# Mutations in a minibinder against an HK97 gp10 family phage protein

The target was an HK97 gp10 family phage protein from Pseudomonadota.

Target sequence: MSWSRSLDGFADQVEKDLTQRQKEIAVYALQQIIFGSPVDSGTFKGNHRVTVNGVTGEYSLSMQDANGQRTLLEGMQVIGSISQPFGTVTIQNSLPYSEALESGSSQQAPAGVYTVAFNSTVQRFGR

Starting binder sequence: EEEEEEEEEDEPQIFIYIGPGYITIMTADSPEEAERRFRANRREFRRNRLRSRRAFRRAKRRLR

In silico complex, binder last:
Amino acid sequence: MSWSRSLDGFADQVEKDLTQRQKEIAVYALQQIIFGSPVDSGTFKGNHRVTVNGVTGEYSLSMQDANGQRTLLEGMQVIGSISQPFGTVTIQNSLPYSEALESGSSQQAPAGVYTVAFNSTVQRFGR
Amino acid sequence: EEEEEEEEEDEPQIFIYIGPGYITIMTADSPEEAERRFRANRREFRRNRLRSRRAFRRAKRRLR
């Protein structure tokens, strides 16, 4: 009898585990970004975008998402569509003023929304 | 106290990168591949940011 049959499936299992873990990390980072966004800025919250294997420059000054729920659900839908382990997931905000906000222009997020989310994500998953 | 054999050099890993206003999470076979993909994303993000700023300035001029 062959011992190697269980080993034949190992590479596939590793790839499936990595895909699931990448999705988990991406969802966590997205949550940190949305819930770390200034409370009085529904436009900033509503303009976080999730992309796979690319980036976007899209934004809408009329987009409002005060509690961040729609933005979170839409981002999670994009993340949930990932079917291959070697994809690239990007979470971004393309508003013209997003760099100033990240540099501390808001007292509600003086260290930057993406910076805080990055540090929290690394602390949570960087074992 | 037996250690387990580790073959991490052959296993893909997950990398996380940050830039101004974005976070990138990727699975790659090596840190070198991850860095190349990050640099490509960074270049594209910069181009998109410049395009967005030009469009924003153009819109503000029409209000004058």

All structures and binding outcomes described here were computed, and none was measured.

## E44->D/F45->H

In the binder's helix, E44 lay against target V55 and F45 against target Q92. Relative to the starting design, the first reference, predicted affinity was maintained. Both contacts survived and H45 also reached V55, suggesting that these positions tolerated smaller side chains.

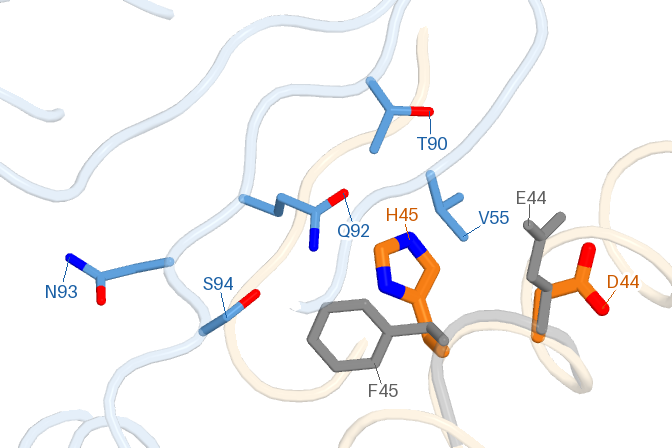
F45->H and E44->D near target V55, T90 and Q92, with old side chains gray, new ones orange and target residues blue. The close-ups each come from a single predicted structure, whose polar contacts are dashed; a bond that most other predictions lack is treated as absent in the text.

## P12->A/I23->V/R53->L

Binder P12 touched target L18 and F86, I23 on the second strand met Y114, A117 and F118, and helical R53 formed a salt bridge with E99. The variant was predicted to bind no differently. A12 retained only F86, V23 kept Y114 and its backbone bond to I91, and L53 moved onto P96. New packing there, and between binder P20 and target E99, may have offset the losses.

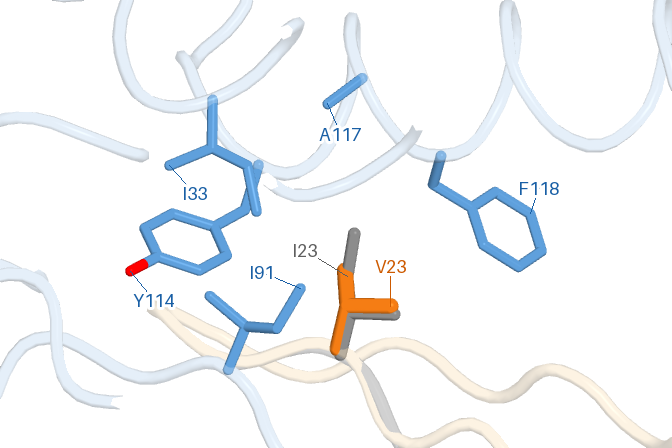
I23->V near target I91, Y114, A117 and F118.

## D29->V/R49->N

Binder loop residue D29 grazed target F86, while helical R49 hydrogen-bonded to S98 and paired with E99. The prediction showed neither gain nor loss. V29 packed against F86, whereas N49 only brushed S94 and E99. Either the salt bridge was worth little, or the added packing compensated.

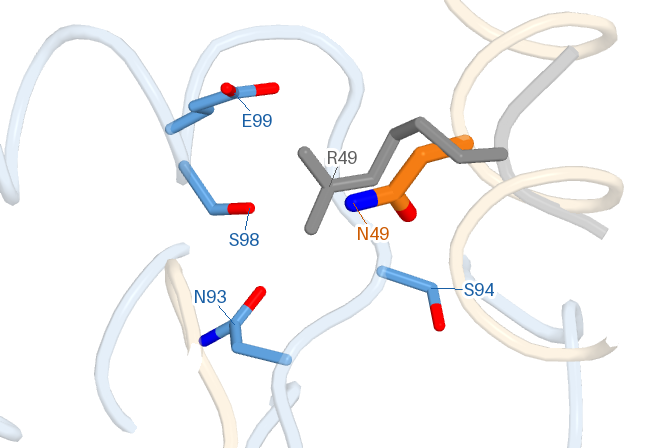
R49->N near target S94, S98 and E99.

## G21->T/D29->R

G21, in the loop joining the binder's strands, made a backbone hydrogen bond with target N93, and D29 lay at the edge of F86. This variant behaved as an improved binder in the model and became the reference. T21 added a hydrogen bond to the N93 backbone and packed against S98 and E99, while R29 rested on F86. Binder R49 also bonded to the target's L95 backbone. Since V29 had reached F86 without a net benefit, threonine was the likelier contributor, though it was not tested alone.

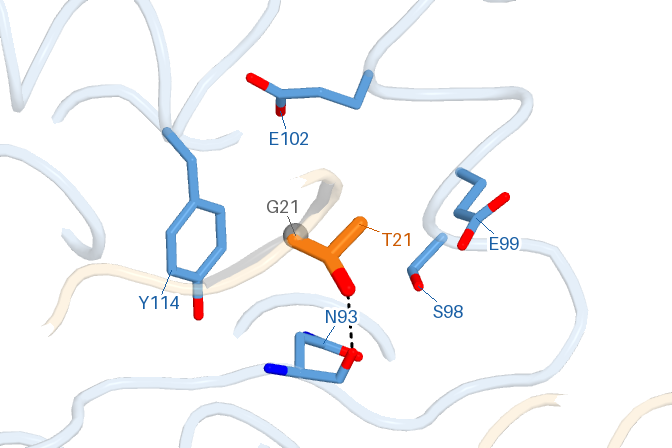
G21->T near target N93, S98 and E99.

## E44->Q/R53->K

Binder E44 contacted target V55, and R53 paired with E99. Predicted binding was flat. Q44 and K53 reproduced these interactions, consistent with lysine preserving the positive charge and with V55 needing no charged partner.

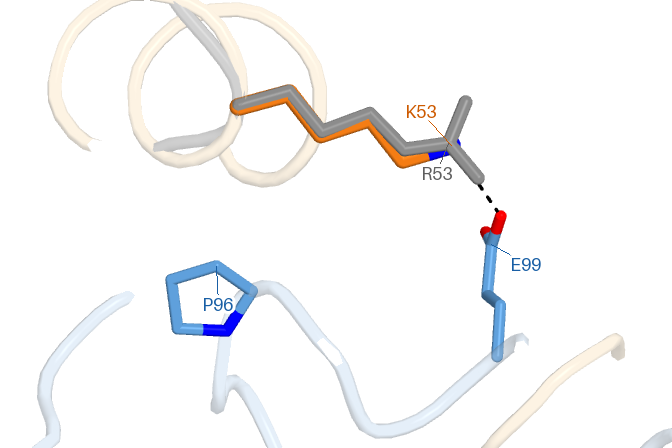
R53->K near target P96 and E99.

## T27->I/E44->L/R53->L

T27, on the binder's second strand, touched target L18 and F86 and hydrogen-bonded to Q22 and the G87 backbone; E44 met V55, and R53 met E99. With these mutations introduced, computed affinity held steady. I27 packed against L18, Q22 and F86 without either hydrogen bond, L44 stayed on V55, and L53 shifted to P96. Nonpolar contact apparently balanced the lost polar interactions.

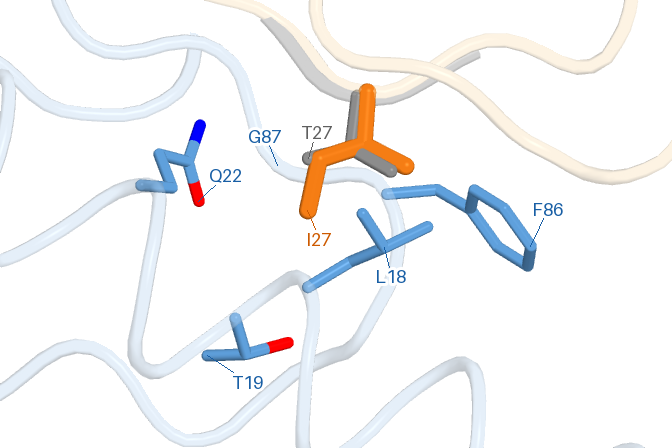
T27->I near target L18, Q22, F86 and G87.

## I14->V/R49->Y

I14, on the binder's first strand, lay along target helix residues L18, R21, Q22 and I25. Binder R49 bonded to N93, L95, S98 and E99. Modelled affinity remained at the reference level. V14 retained only R21 and I25, while Y49 packed against S94, P96 and E99 and bonded to the P96 backbone. The ring may have substituted for arginine's polar network.

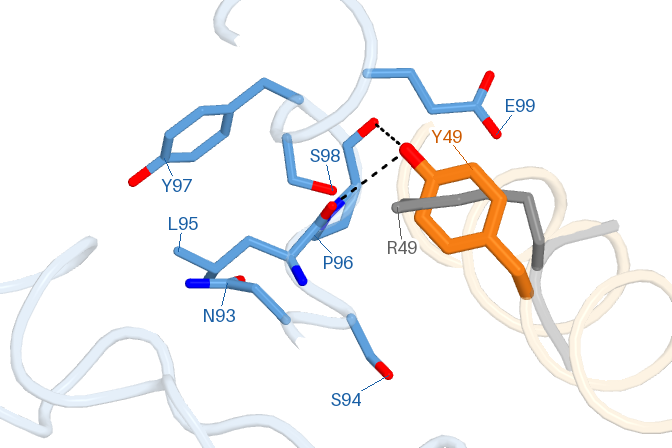
R49->Y near target S94, P96, S98 and E99.

## T21->H/E44->K/F45->Y

Binder T21 engaged target N93, S98 and E99, with E44 on V55 and F45 on Q92. The modelled interface bound about as well as before. H21 kept the backbone bond to N93, bonded to the E99 backbone and extended to E102, so this site seemed to accept a larger polar residue. K44 largely left V55, and Y45 remained on Q92.

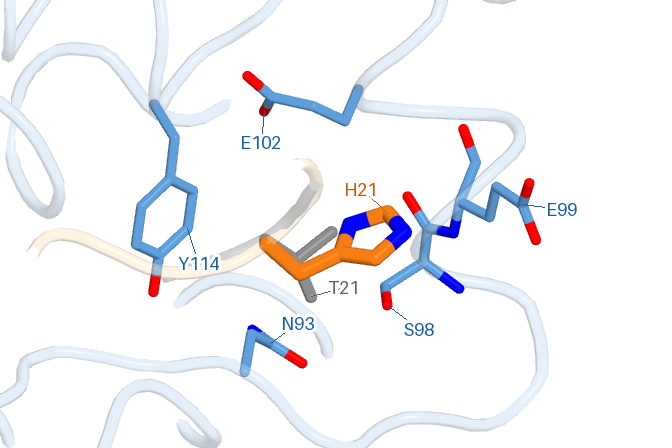
T21->H near target N93, S98, E99 and E102.

## R49->T/R53->W

Both binder arginines formed salt bridges with target E99, and R49 also bonded to N93, L95 and S98. The variant brought no predicted advantage or penalty. T49 scarcely reached S94, and W53 lay against P96. Both salt bridges were therefore probably dispensable, as exposed charge pairs competing with water often are.

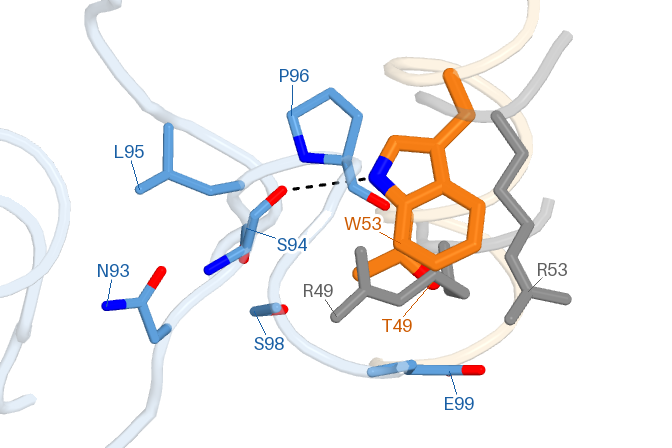
R49->T and R53->W near target S94, P96 and E99.

## T27->L/N41->D/R64->Q

Binder T27 contacted target L18, Q22, F86 and G87, helical N41 touched V55, and terminal R64 had no stable partner. The variant emerged as a better predicted binder and replaced the reference. L27 gave up the Q22 hydrogen bond but kept the backbone bond to G87 and packed against L18, P85 and F86. D41 stayed on V55, and Q64 remained free. Leucine may have fitted this hydrophobic patch better than isoleucine, which had missed P85, but the accompanying charge changes could also have contributed.

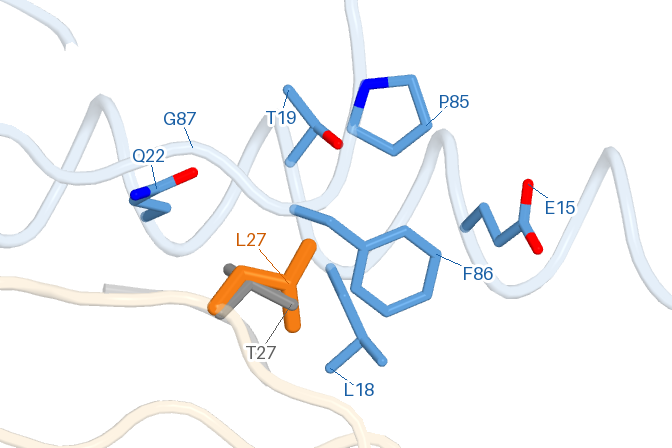
T27->L near target L18, P85, F86 and G87.

## T21->Q/T24->D/S52->V

Binder T21 met target N93, S98 and E99, strand residue T24 touched T90, and helical S52 skimmed Y59, S94 and P96. Computed binding was level with the reference. Q21 bonded to N93 and S98, D24 bonded to T90, and V52 packed against G57, Y59 and P96. Losses elsewhere, including binder F56's contact with target L61, may have cancelled these additions.

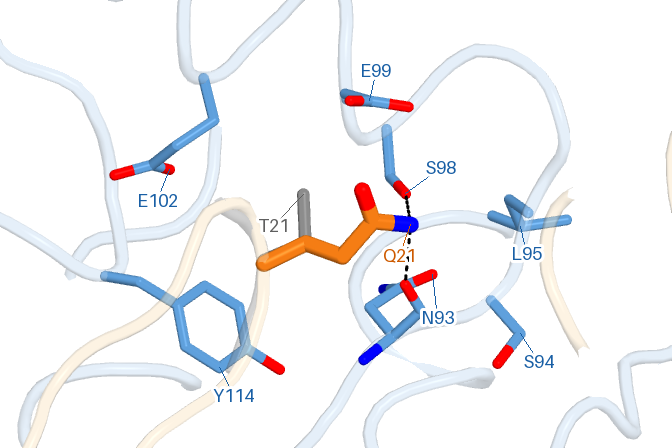
T21->Q near target N93, S98 and E99.

## M26->F/E44->D

M26, on the binder's second strand, made only glancing contact with target Q22, G87 and T88, while E44 lay on V55. Predicted affinity fell sharply, and the reference was kept. F26 packed against T88, D44 nearly lost V55, and binder L27 and R37 both lost hydrogen bonds to the target's G87 backbone. The rigid ring may have disturbed the strand pairing. D44 had been tolerated earlier, but it now sat near the binder's acidic D41 and could not be excluded.

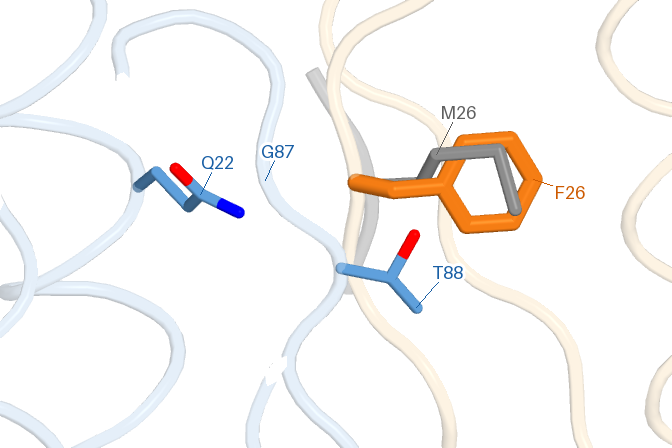
M26->F near target Q22, G87 and T88.

## Y17->I/F45->Y/R53->Y

Y17, on the binder's first strand, brushed target F118, F45 touched Q92, and R53 had no persistent contact in this reference. Predicted binding decreased. Neither I17 nor Y53 engaged the target, while Y45 moved to V55, T56 and G57 and bonded to S94. Binder N48 lost contact with G57, perhaps displaced by the tyrosine. However, Y45 had been tolerated before, and the contacts did not identify a cause.

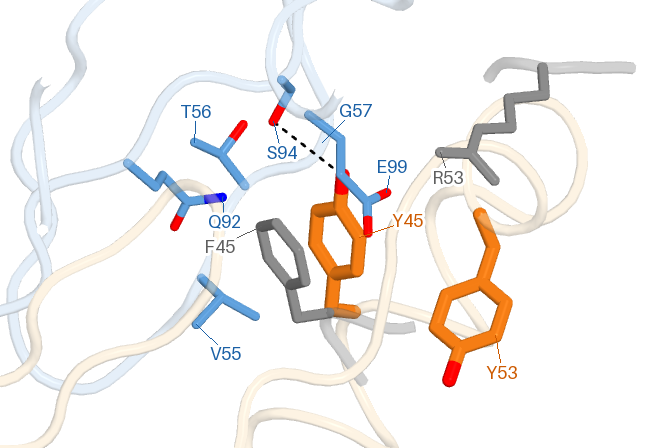
F45->Y and R53->Y near target V55, G57, Q92 and S94.

## I18->Q/R49->A/S52->A

I18, on the binder's first strand, touched target T115 and F118. Binder R49 bonded to L95, S98 and E99, and S52 lay loosely beside Y59, S94 and P96. The variant was predicted to bind better and was carried forward as the reference. Q18 hydrogen-bonded to T115 while retaining F118, A52 settled against Y59 and P96, and A49 only grazed E99. Earlier replacements of R49 had brought no net gain, so the new hydrogen bond or the alanine's fit at 52 was the more plausible explanation.

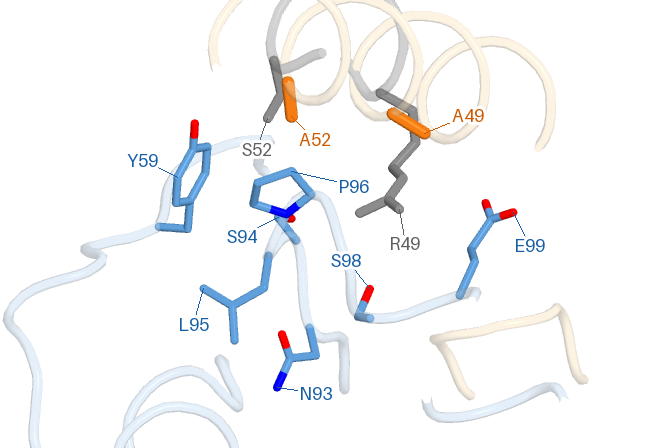
R49->A and S52->A near target Y59, P96, S98 and E99.

## P12->S/Y22->H/D41->N

Binder P12 rested on target L18 and F86, strand residue Y22 on Q92, and D41 on V55. The variant behaved as a weaker binder in the model and was set aside. S12 barely reached L18, and binder R29 also lost F86. H22 touched T90 and Q92, and N41 bonded to T90. Reduced cover of the hydrophobic patch may have mattered, although losing the tyrosine or reversing the earlier mutation at 41 could also have been responsible.

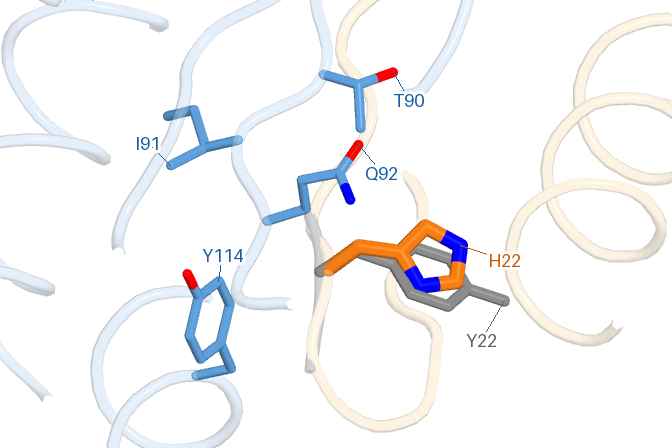
Y22->H near target T90 and Q92.

## Y22->R/I25->A

Binder Y22 touched target Q92. Binder I25, on the same strand, packed against target Q22, I25 and A26 and hydrogen-bonded through its backbone to Q22 and V89. Predicted binding was down, so the reference stood. R22 contacted T90 and Q92, while A25 kept the backbone bonds but lost the packing. Alanine probably left a gap against the target helix, though both variants lacking Y22 had fared worse.

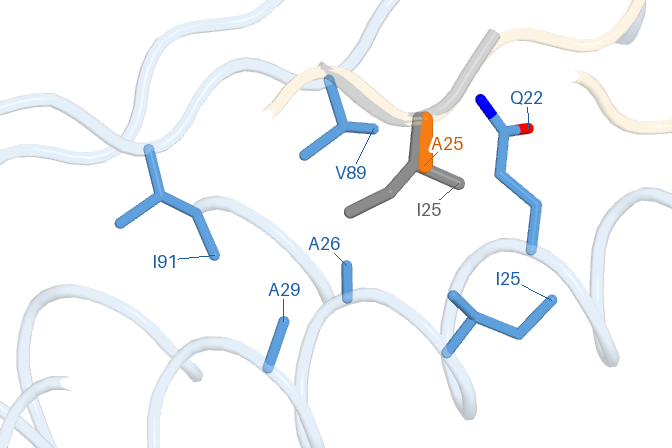
I25->A near target Q22, I25, A26 and V89.

## The resulting design

The best design combined G21->T/D29->R, T27->L/N41->D/R64->Q and I18->Q/R49->A/S52->A. It was predicted to bind far better than the starting design, with a confidently modelled interface.

Final binder sequence: EEEEEEEEEDEPQIFIYQGPTYITIMLARSPEEAERRFRADRREFRRNALRARRAFRRAKRRLQ

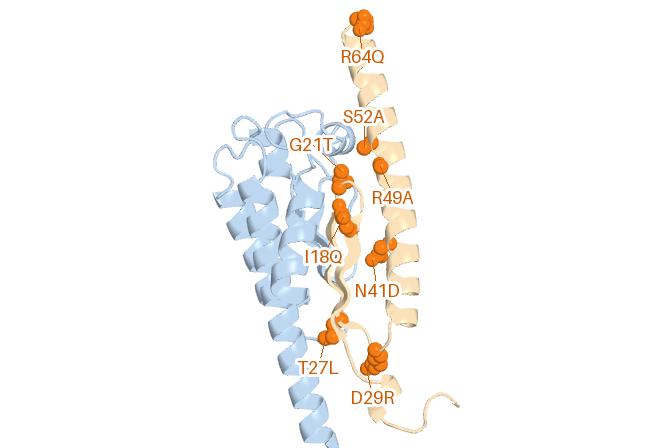
The final complex, with the target pale blue, the binder pale orange and side chains that differ from the start as orange spheres.

## What the predictions favored

The predictions favored a binder strand paired through its backbone with target G87, V89, I91 and N93. Hydrophobic binder side chains flanked this pairing: P12 and L27 at the target's L18 and F86 patch, I14 and I25 against its helix around Q22, and I16 and I23 at F118. Binder R37 added hydrogen bonds to target F86, G87 and T88.

Polar side chains suited binder position 21, beside target N93 and S98, and position 18, beside T115. On the binder's helix, alanine at 52 and phenylalanine at 56 covered target Y59, L61 and P96. Position 44 was largely permissive, and salt bridges from 49 and 53 to target E99 appeared unnecessary.

The predictions argued most strongly against F26 combined with D44. They also disfavored variants that shortened binder I25, replaced Y22, put serine at 12 or combined I17 with Y45 and Y53. Because mutations were always made together, these remained inferences about individual positions.